# A nanobody against the loops and helix of a tetraphosphatase

Target, an asymmetrical bis(5'-nucleosyl)-tetraphosphatase from Eubacteriales: MQYEVSSGAVVFTRKDNDIYFVIVKSLEGFYGFPKGHIEGNETEEETALRELYEEIGIRPQIIVGFRTTDEHPIPDKKDVIKRIIYFLAEYDNQQICYQEEELEGAYLVTYEEAMNAFQFESSKRILNEAKEFIE

Starting nanobody: QVQLVESGGGLVQAGGSLRLSCAASGFIFSYSSIAWYRQAPGKEREWVAAIYTSLGSLKYADSVKGRFTISRDNAKNTVYLQMNSLKPEDTAVYYCYVVDNKIYWGQGTQVTVSA

Predicted structure:
């Protein structure tokens, strides 16, 4: 059993005491969180921050104390499990600019809008964990 | 490269106070998360307090709220943890932690609180 390891974050911001999340749409049409493969000798946090800048153009601050994982088989790779580590990161006063080579879009949404958009139960679980941690 | 050096630990009686310092050699970006972690013998490392420099906000673990204060002196490139009303359960090695585009940990400073 081999693992492909990626890292990313649940990214949020605050507007008038309300919390909004950043979600991305993959080229395959699935909604999720920004993430990418760990490169070289990067830590999970370093990967998350690099991928957030590359994919959605922001430099958020990682909120300490939150780390969760998602694992799933890769359909076209036998005996390989995709493992994704998610941190929680907050930003303010920055404009999202998504990378069109990897994403169809990036969106600033409410919790309810994100829950309605997500197709995978793991994405819903991760968002719920993040929302509970923020509150 | 950033190097972090903690100081200010020691032995103190319960109810006492200590002030920890974390001196950074090098540049800390305005978007850095800066935190204090602690690790007691046989336990996992846990976060204690954090400063989010760009956001301008502070966060404390429930176990230390009202007793500990994190602060920063940009001119000295130093982060402080003022620890008041210390309890024996605060005994641990305290570590400074900075993350921006890289992660940095200090070597730790021992805090021992006697009953």
């Amino acid at each position: 059993m081999q693992y492909e390891v990626s890292s990313g974050a649940v990214v949020f911001t605050r507007k008038d005491n309300d919390i909004y999340f950043v979600i991305v749409k993959s080229l395959e049409g699935f909604y999720g969180f920004p993430k990418g493969h760990i490169e070289g000798n990067e830590t999970e946090e370093e990967t998350a921050l690099r991928e957030l800048y590359e994919e959605i153009g922001i430099r958020p601050q990682i909120i300490v104390g939150f780390r969760t994982t998602d694992e799933h088989p890769i359909p076209d790779k036998k005996d390989v499990i995709k493992r994704i580590i998610y941190f929680l990161a907050e930003y303010d006063n920055q404009q999202i600019c998504y990378q069109e080579e990897e994403l169809e879009g990036a969106y600033l949404v409410t919790y309810e809008e994100a829950m309605n958009a997500f197709q995978f139960e793991s994405s819903k679980r991760i968002l719920n964990e993040a929302k509970e941690f923020i509150e | 490269q950033v190097q972090l050096v903690e100081s200010g630990g020691g032995l103190v009686q319960a109810g006492g106070s200590l002030r920890l310092s974390c001196a950074a050699s090098g540049f800390i970006f305005s978007y850095s998360s800066i935190a204090w972690y602690r690790q007691a013998p046989g336990k996992e490392r846990e976060w204690v307090a954090a400063i989010y420099t760009s956001l301008g906000s502070l966060k404390y673990a429930d176990s230390v709220k009202g007793r500990f204060t994190i602060s920063r002196d940009n001119a000295k490139n130093t982060v402080y943890l003022q620890m008041n009303s210390l309890k024996p359960e605060d005994t641990a090695v305290y570590y400074c932690y900075v993350v921006d585009n890289k992660i940095y940990w200090g070597q730790g400073t021992q805090v021992t609180v006697s009953a």

The site joins a target loop, Arg59 to Gly65, with a helix carrying Glu45 and Glu46 and a nearby patch, Glu90 to Asp92. The nanobody's first two binding loops, CDR1 and CDR2, gather around target Gln61, while CDR3 reaches the helix. Numbering runs sequentially along each chain rather than following an antibody scheme.

All structures and binding effects here come from computation, not measurement. Each variant makes two swaps in the binder and is compared with the reference, the best design so far.

## Around target Gln61

Does the binder fare worse than the starting reference after p.Tyr31Gln and p.Tyr52Trp?

Result: Yes, it is predicted to bind far worse. Binder Tyr31 rests against target Arg59, while binder Tyr52 lies against target Gln61 and Ile63 and hydrogen-bonds to the Val64 backbone. Losing either tyrosine could matter, but the variant has no reliable pose to inspect.

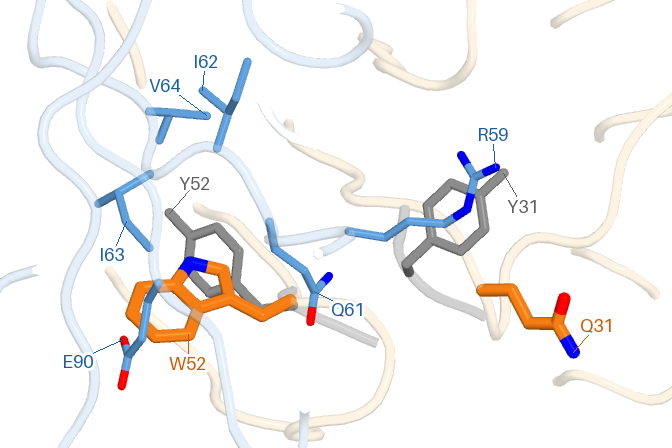
The swaps p.Tyr31Gln and p.Tyr52Trp overlaid on the reference pose, with old side chains gray, new ones orange and target residues, including Arg59, Gln61 and Val64, blue. These views use one predicted model apiece and draw its polar contacts as dashes; the text goes by what most predictions agree on, which may be fewer bonds.

Which way do p.Ala35Phe and p.Val99Tyr shift affinity?

Result: Downward; predicted affinity drops sharply. Binder Ala35 grazes target Val64, and binder Val99 sits against target Ile62. Two aromatic rings may crowd these spaces, though their placement is uncertain.

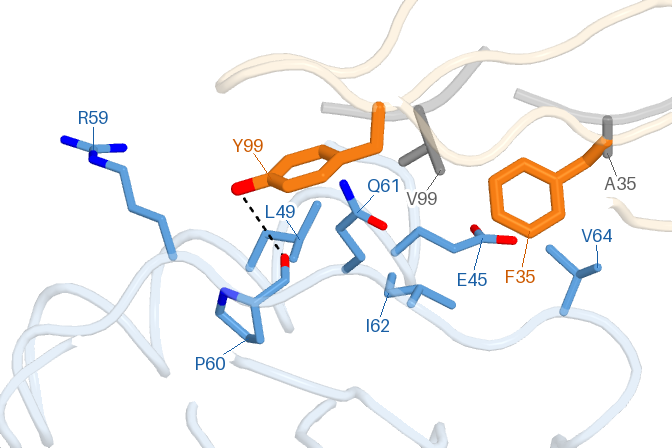
The swaps p.Ala35Phe and p.Val99Tyr, with target Leu49, Ile62 and Val64.

Do p.Tyr31Leu and p.Leu55Gly weaken or strengthen the association?

Result: They are expected to weaken it greatly. Binder Leu55 spans target Gln61, Glu90, Tyr91 and Asp92, and glycine has no side chain to cover them. The ring against target Arg59 also goes, and no convincing complex emerges.

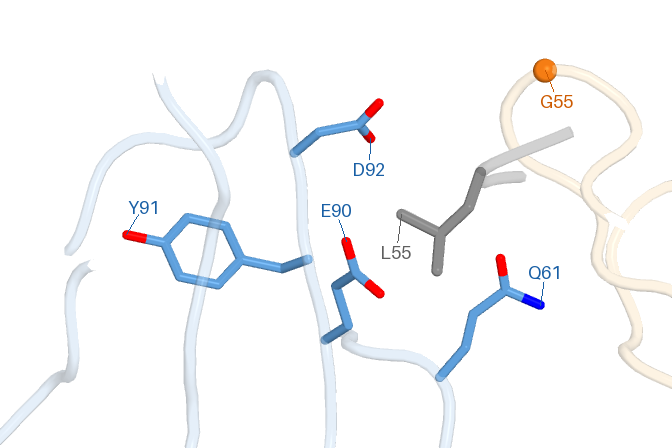
The swap p.Leu55Gly overlaid on the reference pose, with target Gln61 and Glu90 to Asp92.

## From the Glu90 patch to the helix

Is the variant with p.Leu55Phe and p.Val99Ile better, worse or a tie?

Result: Worse, by a large predicted margin. Both swaps add hydrophobic bulk, one by target Glu90 and the other by target Ile62. Shape may matter more than greasiness here, but the new contacts cannot be assigned.

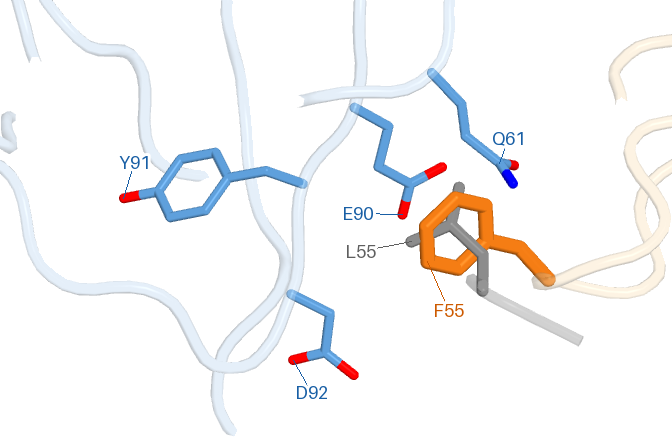
The swap p.Leu55Phe, with target Gln61 and Glu90 to Asp92.

How does binding shift, if at all, with p.Ser33Val and p.Ile103Ser?

Result: Predicted binding shifts strongly upward. Binder position 33 trades a hydrogen bond to the target Ile62 backbone for packing against Gln61. Binder Ser103 gives up isoleucine's contacts with target Thr43 and Glu45 but keeps the backbone hydrogen bond to Glu46, adding packing and a side-chain hydrogen bond there. A hydroxyl plausibly suits this acidic spot better than a hydrocarbon.

Elsewhere, binder Ala50 meets target Val64, and binder Thr53 and Ser54 gain hydrogen bonds to target Gln61. Neither swap can be credited alone, and both carry forward into the new reference.

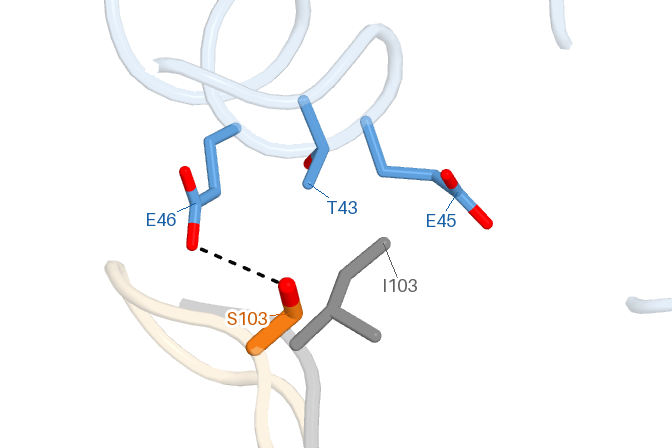
The swap p.Ile103Ser, with target Thr43, Glu45 and Glu46.

Is the binder worse than this reference after p.Val33Asp and p.Asp100Leu?

Result: Yes, modelled binding is far worse. Binder Val33 leans on target Gln61, while binder Asp100 only brushes target Leu49. Partly burying a charge at 33 could be costly, though there is no dependable pose to confirm it.

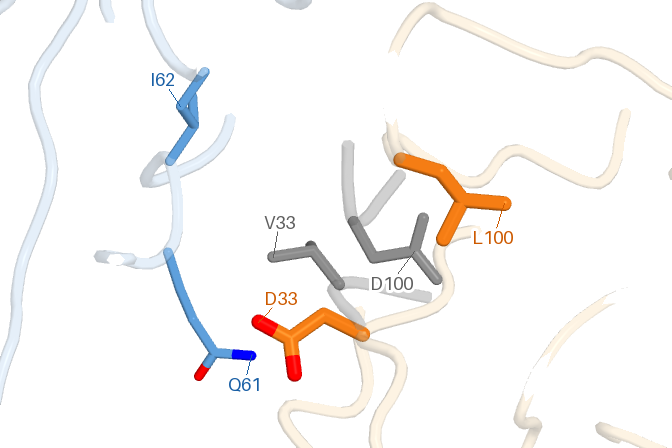
The swaps p.Val33Asp and p.Asp100Leu overlaid on the reference pose, with target Gln61 and Ile62.

In which direction do p.Tyr31His and p.Leu55Ile move affinity?

Result: Neither; predicted affinity is about the same, and the reference stays. Both positions keep their backbone hydrogen bonds to target Gln61. Binder His31 loses the packing against target Arg59, and binder Ile55 packs only against target Glu90.

Side-chain hydrogen bonds from binder Thr53 and Ser54 to target Gln61 disappear, as does one from binder Tyr97 to target Glu45. New packing may compensate, as binder Ser54 meets target Gln61 and binder Lys59 meets target Phe133.

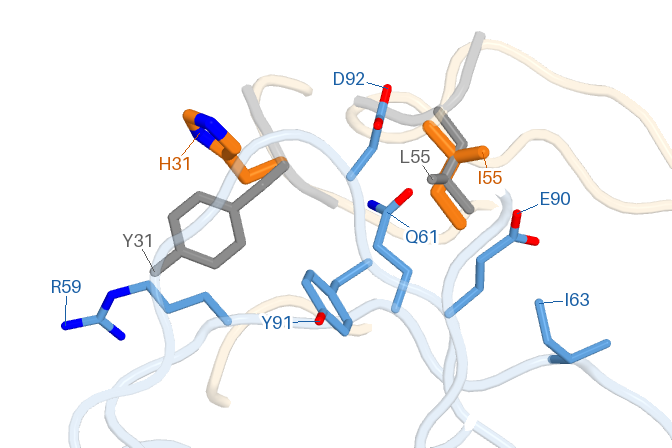
The swaps p.Tyr31His and p.Leu55Ile, with target Arg59, Gln61 and Glu90.

Do p.Leu55His and p.Lys102Arg loosen or tighten the association?

Result: They loosen it greatly in the prediction. Histidine puts a polar ring where binder Leu55 covers the target's Glu90 patch, while binder Lys102 hardly reaches target Glu46. Without a credible new pose, the cause stays open.

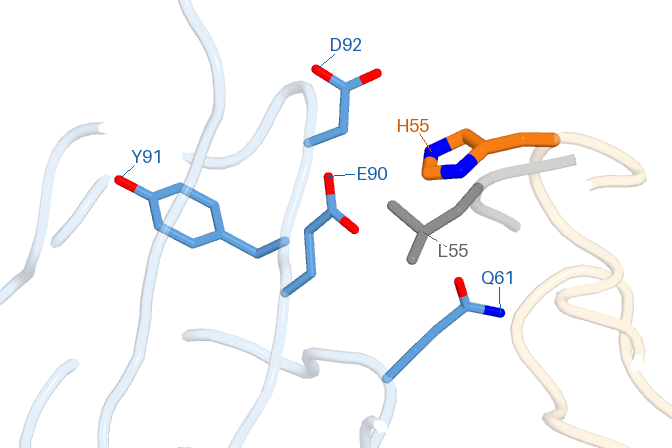
The swap p.Leu55His, with target Gln61 and Glu90 to Asp92.

Better, worse or a tie: where do p.Ser54Asn and p.Asn101Asp land?

Result: Far worse, as computed. Binder Ser54 hydrogen-bonds to target Gln61, and binder Asn101 to target Arg59. Aspartate looks like a natural partner for arginine, yet the variant finds no clear pose. The larger side chain at 54 may fit poorly.

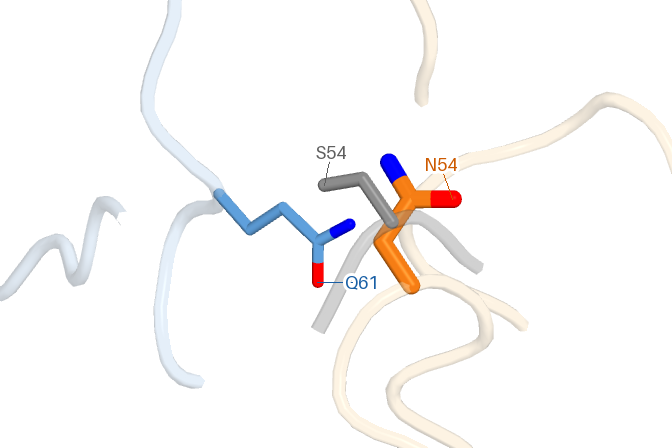
The swap p.Ser54Asn, with target Gln61.

## Where CDR3 and its neighbouring loops meet the target

What happens to binding with p.Val33Asn and p.Ser103Ile?

Result: It is predicted to shift steeply downward. Restoring isoleucine removes the hydroxyl that bonds to target Glu46, and asparagine puts a polar group where valine meets target Gln61. Either could contribute, and the new arrangement is unresolved.

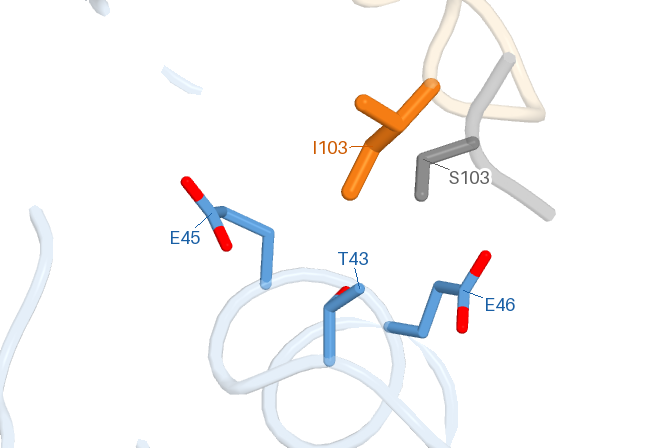
The swap p.Ser103Ile, with target Thr43, Glu45 and Glu46.

Do p.Leu55Asn and p.Lys102Asn make a worse binder than the reference?

Result: Yes, a far worse one by prediction. The binder loses a hydrophobic side chain beside target Tyr91 and a positive charge near target Glu46. Both may be useful, but the variant cannot be placed reliably.

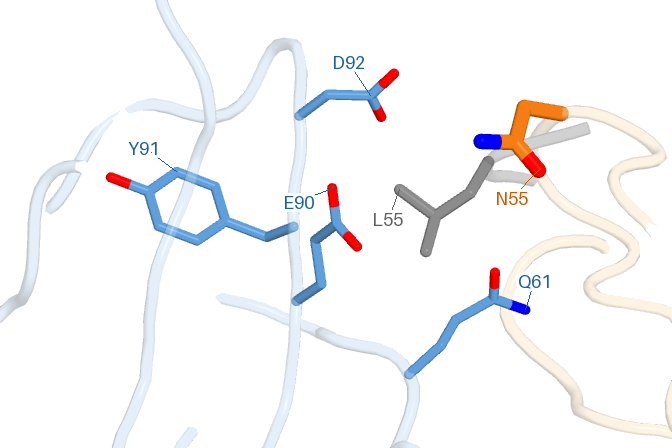
The swap p.Leu55Asn overlaid on the reference pose, with target Gln61 and Glu90 to Asp92.

Which way does affinity go with p.Val33Asn and p.Asp100Tyr?

Result: Downward; a large drop is expected. Binder Val33 packs against target Gln61, whereas binder Asp100 only skims target Leu49. With no trustworthy pose, the effects of polarity at 33 and bulk at 100 cannot be separated.

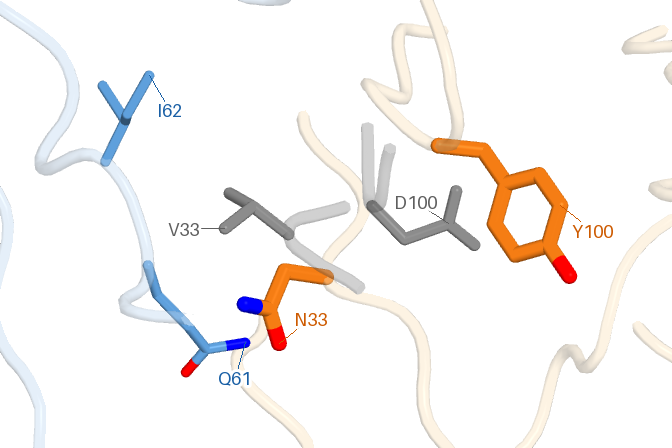
The swaps p.Val33Asn and p.Asp100Tyr overlaid on the reference pose, with target Gln61 and Ile62.

Is the association weaker or stronger with p.Tyr31Trp and p.Asp100Ile?

Result: Much weaker, as modelled. Tryptophan enlarges the ring facing target Arg59, and no firm pose results. Every variant that replaces binder Asp100 fares badly, hinting at a role its faint contact does not explain, although it is never swapped alone.

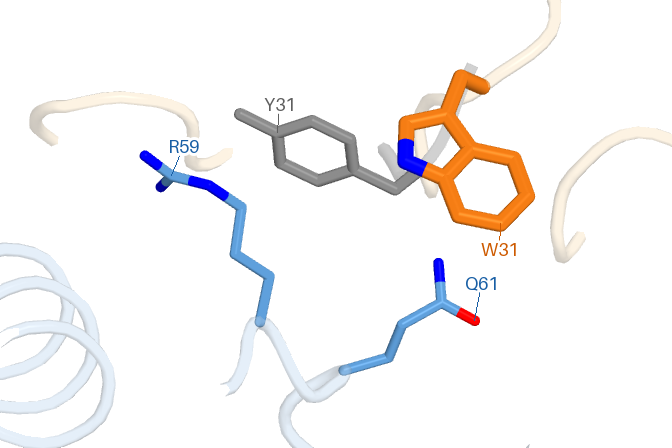
The swap p.Tyr31Trp overlaid on the reference pose, with target Arg59 and Gln61.

Do p.Val33Asn and p.Val99Tyr rate as better, worse or a tie?

Result: Worse, with a large predicted loss. The valine against target Gln61 goes again, and binder Val99, now just grazing target Leu49, becomes a large ring. Crowding is plausible, but the variant's geometry is uncertain.

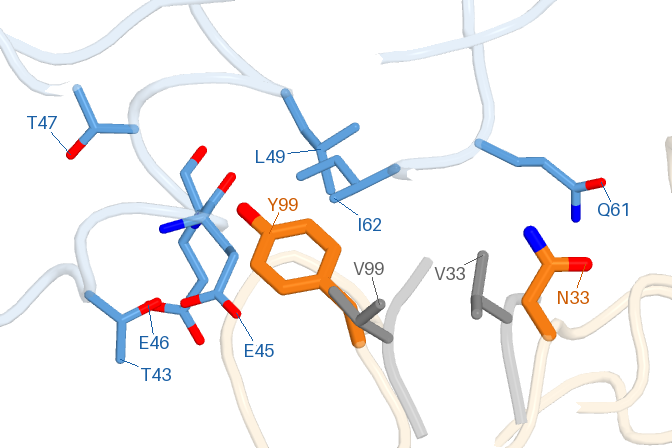
The swaps p.Val33Asn and p.Val99Tyr, with target Glu45, Leu49 and Gln61.

How, if at all, do p.Ala35Ile and p.Asn101Phe shift binding?

Result: Predicted binding shifts upward. Binder Ile35 reaches target Val64, where alanine makes no steady contact. Binder Phe101 exchanges a hydrogen bond to target Arg59 for packing against Leu49, Arg50, Tyr53 and Arg59. Leucine, tyrosine and the arginines' hydrocarbon stems probably make a good seat for a ring.

Binder Asp100 also gains a salt bridge to target Arg59, and binder Ser54 trades its side-chain hydrogen bond to target Gln61 for packing. Binder Ala50 and Leu55 lose their packing against target Val64 and Asp92, respectively. The swaps share the credit, and both enter the reference.

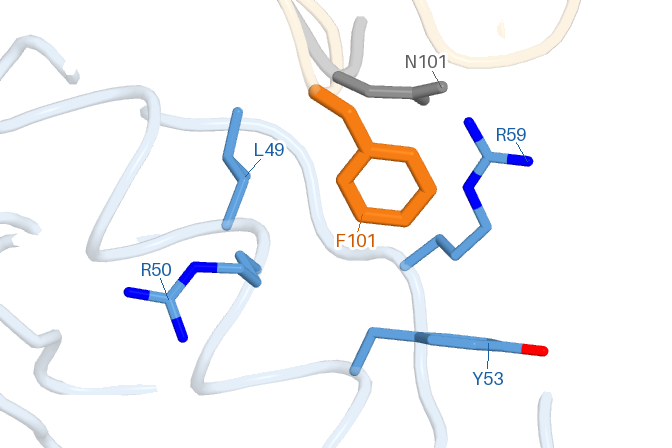
The swap p.Asn101Phe, with target Leu49, Arg50, Tyr53 and Arg59.

Is binding worse than in the updated reference after p.Ser32Tyr and p.Val33Asn?

Result: Yes, it is predicted to be worse. Binder Asn33 still lies against target Gln61, so asparagine can fit here, but binder Tyr32 scarcely reaches that residue. Binder positions 31, 32 and 53 lose their backbone hydrogen bonds to it, and binder Tyr31 leaves target Arg59. These losses apparently outweigh a regained hydrogen bond from binder Ser54 to target Gln61 and new packing of binder Lys59 against target Ile63 and Val64.

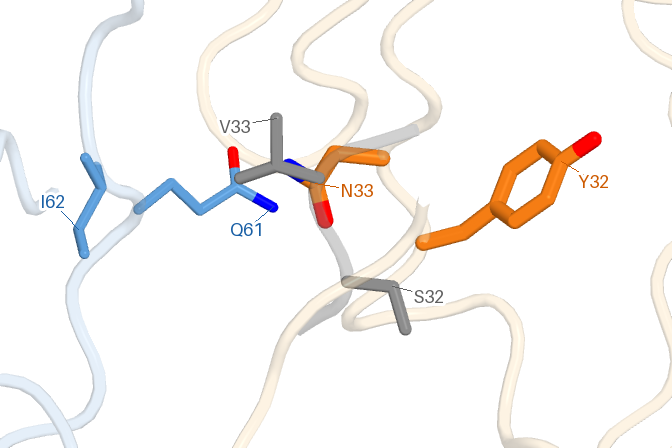
The swaps p.Ser32Tyr and p.Val33Asn, with target Gln61 and Ile62.

## CDR2 and the base of CDR3

Where do p.Tyr52Ile and p.Val99Lys send affinity?

Result: Downward; computed affinity falls sharply. Isoleucine lacks both the ring that binder Tyr52 lays against target Gln61 and Ile63 and the hydroxyl suited to the Val64 backbone. Lysine might seem a match for nearby target Glu45, but no settled pose supports that pairing.

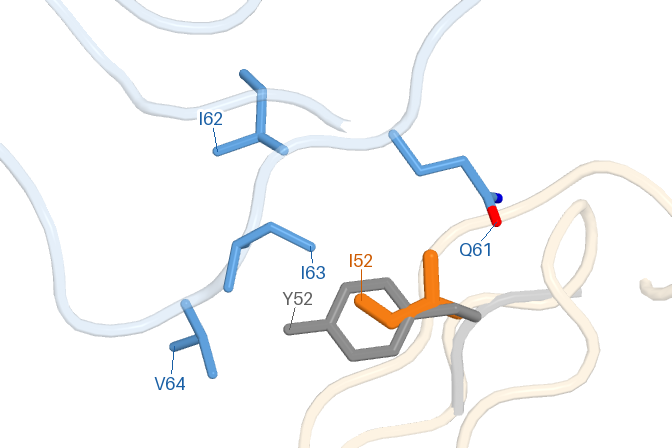
The swap p.Tyr52Ile overlaid on the reference pose, with target Gln61 to Val64.

Do p.Ser54Pro and p.Tyr97Pro weaken or strengthen the association?

Result: They are predicted to weaken it severely. Binder Ser54 bonds through its backbone to target Gln61, and binder Tyr97 both touches and hydrogen-bonds to target Glu45. Proline restricts the backbone and lacks an amide hydrogen, which may explain why no reliable complex appears.

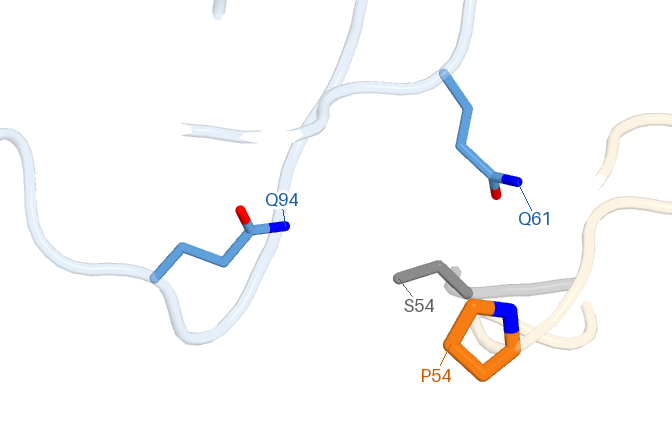
The swap p.Ser54Pro overlaid on the reference pose, with target Gln61 and Gln94.

## The whole interface

The best design overall carries p.Ser33Val, p.Ala35Ile, p.Asn101Phe and p.Ile103Ser. It is predicted to bind far better than the starting nanobody, with a confidently modelled interface.

Final sequence: QVQLVESGGGLVQAGGSLRLSCAASGFIFSYSVIIWYRQAPGKEREWVAAIYTSLGSLKYADSVKGRFTISRDNAKNTVYLQMNSLKPEDTAVYYCYVVDFKSYWGQGTQVTVSA

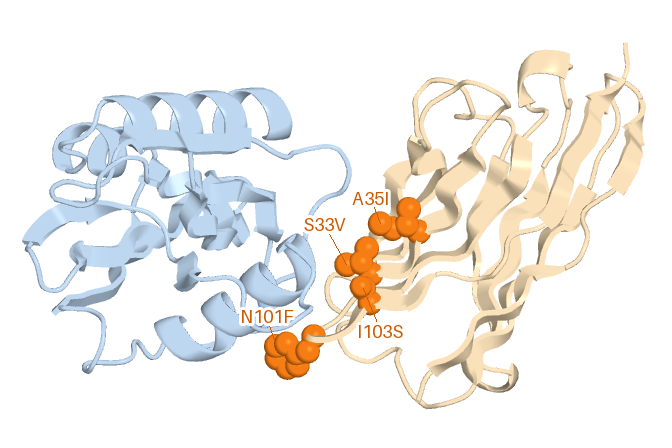
The final complex, with the target pale blue, the binder pale orange and side chains that differ from the start as orange spheres.

The predictions favor a binder that surrounds target Gln61, with backbone hydrogen bonds from binder positions 31, 32 and 53 to 55. The preferred side chains are small at 32 and 54, valine at 33 and aliphatic at 55. Tyrosine at 31 with leucine at 55 serves about as well as histidine with isoleucine. Target Val64 takes hydrophobic packing from binder Ile35 and Trp47, and its backbone bonds to binder Tyr52 and Lys59.

Along the helix, the predictions favor hydroxyls facing the acids: binder Tyr97 at target Glu45 and binder Ser103 at target Glu46. They also favor an aromatic ring at binder 101, against target Leu49, Arg50 and Tyr53, and an acid at binder 100 to pair with target Arg59.

Because the swaps come in pairs, the warnings are tentative. The predictions disfavor binders with a charge at 33, a replacement for Tyr52, glycine or a polar or aromatic side chain at 55, extra bulk at 32 or 99, or proline at 54 or 97.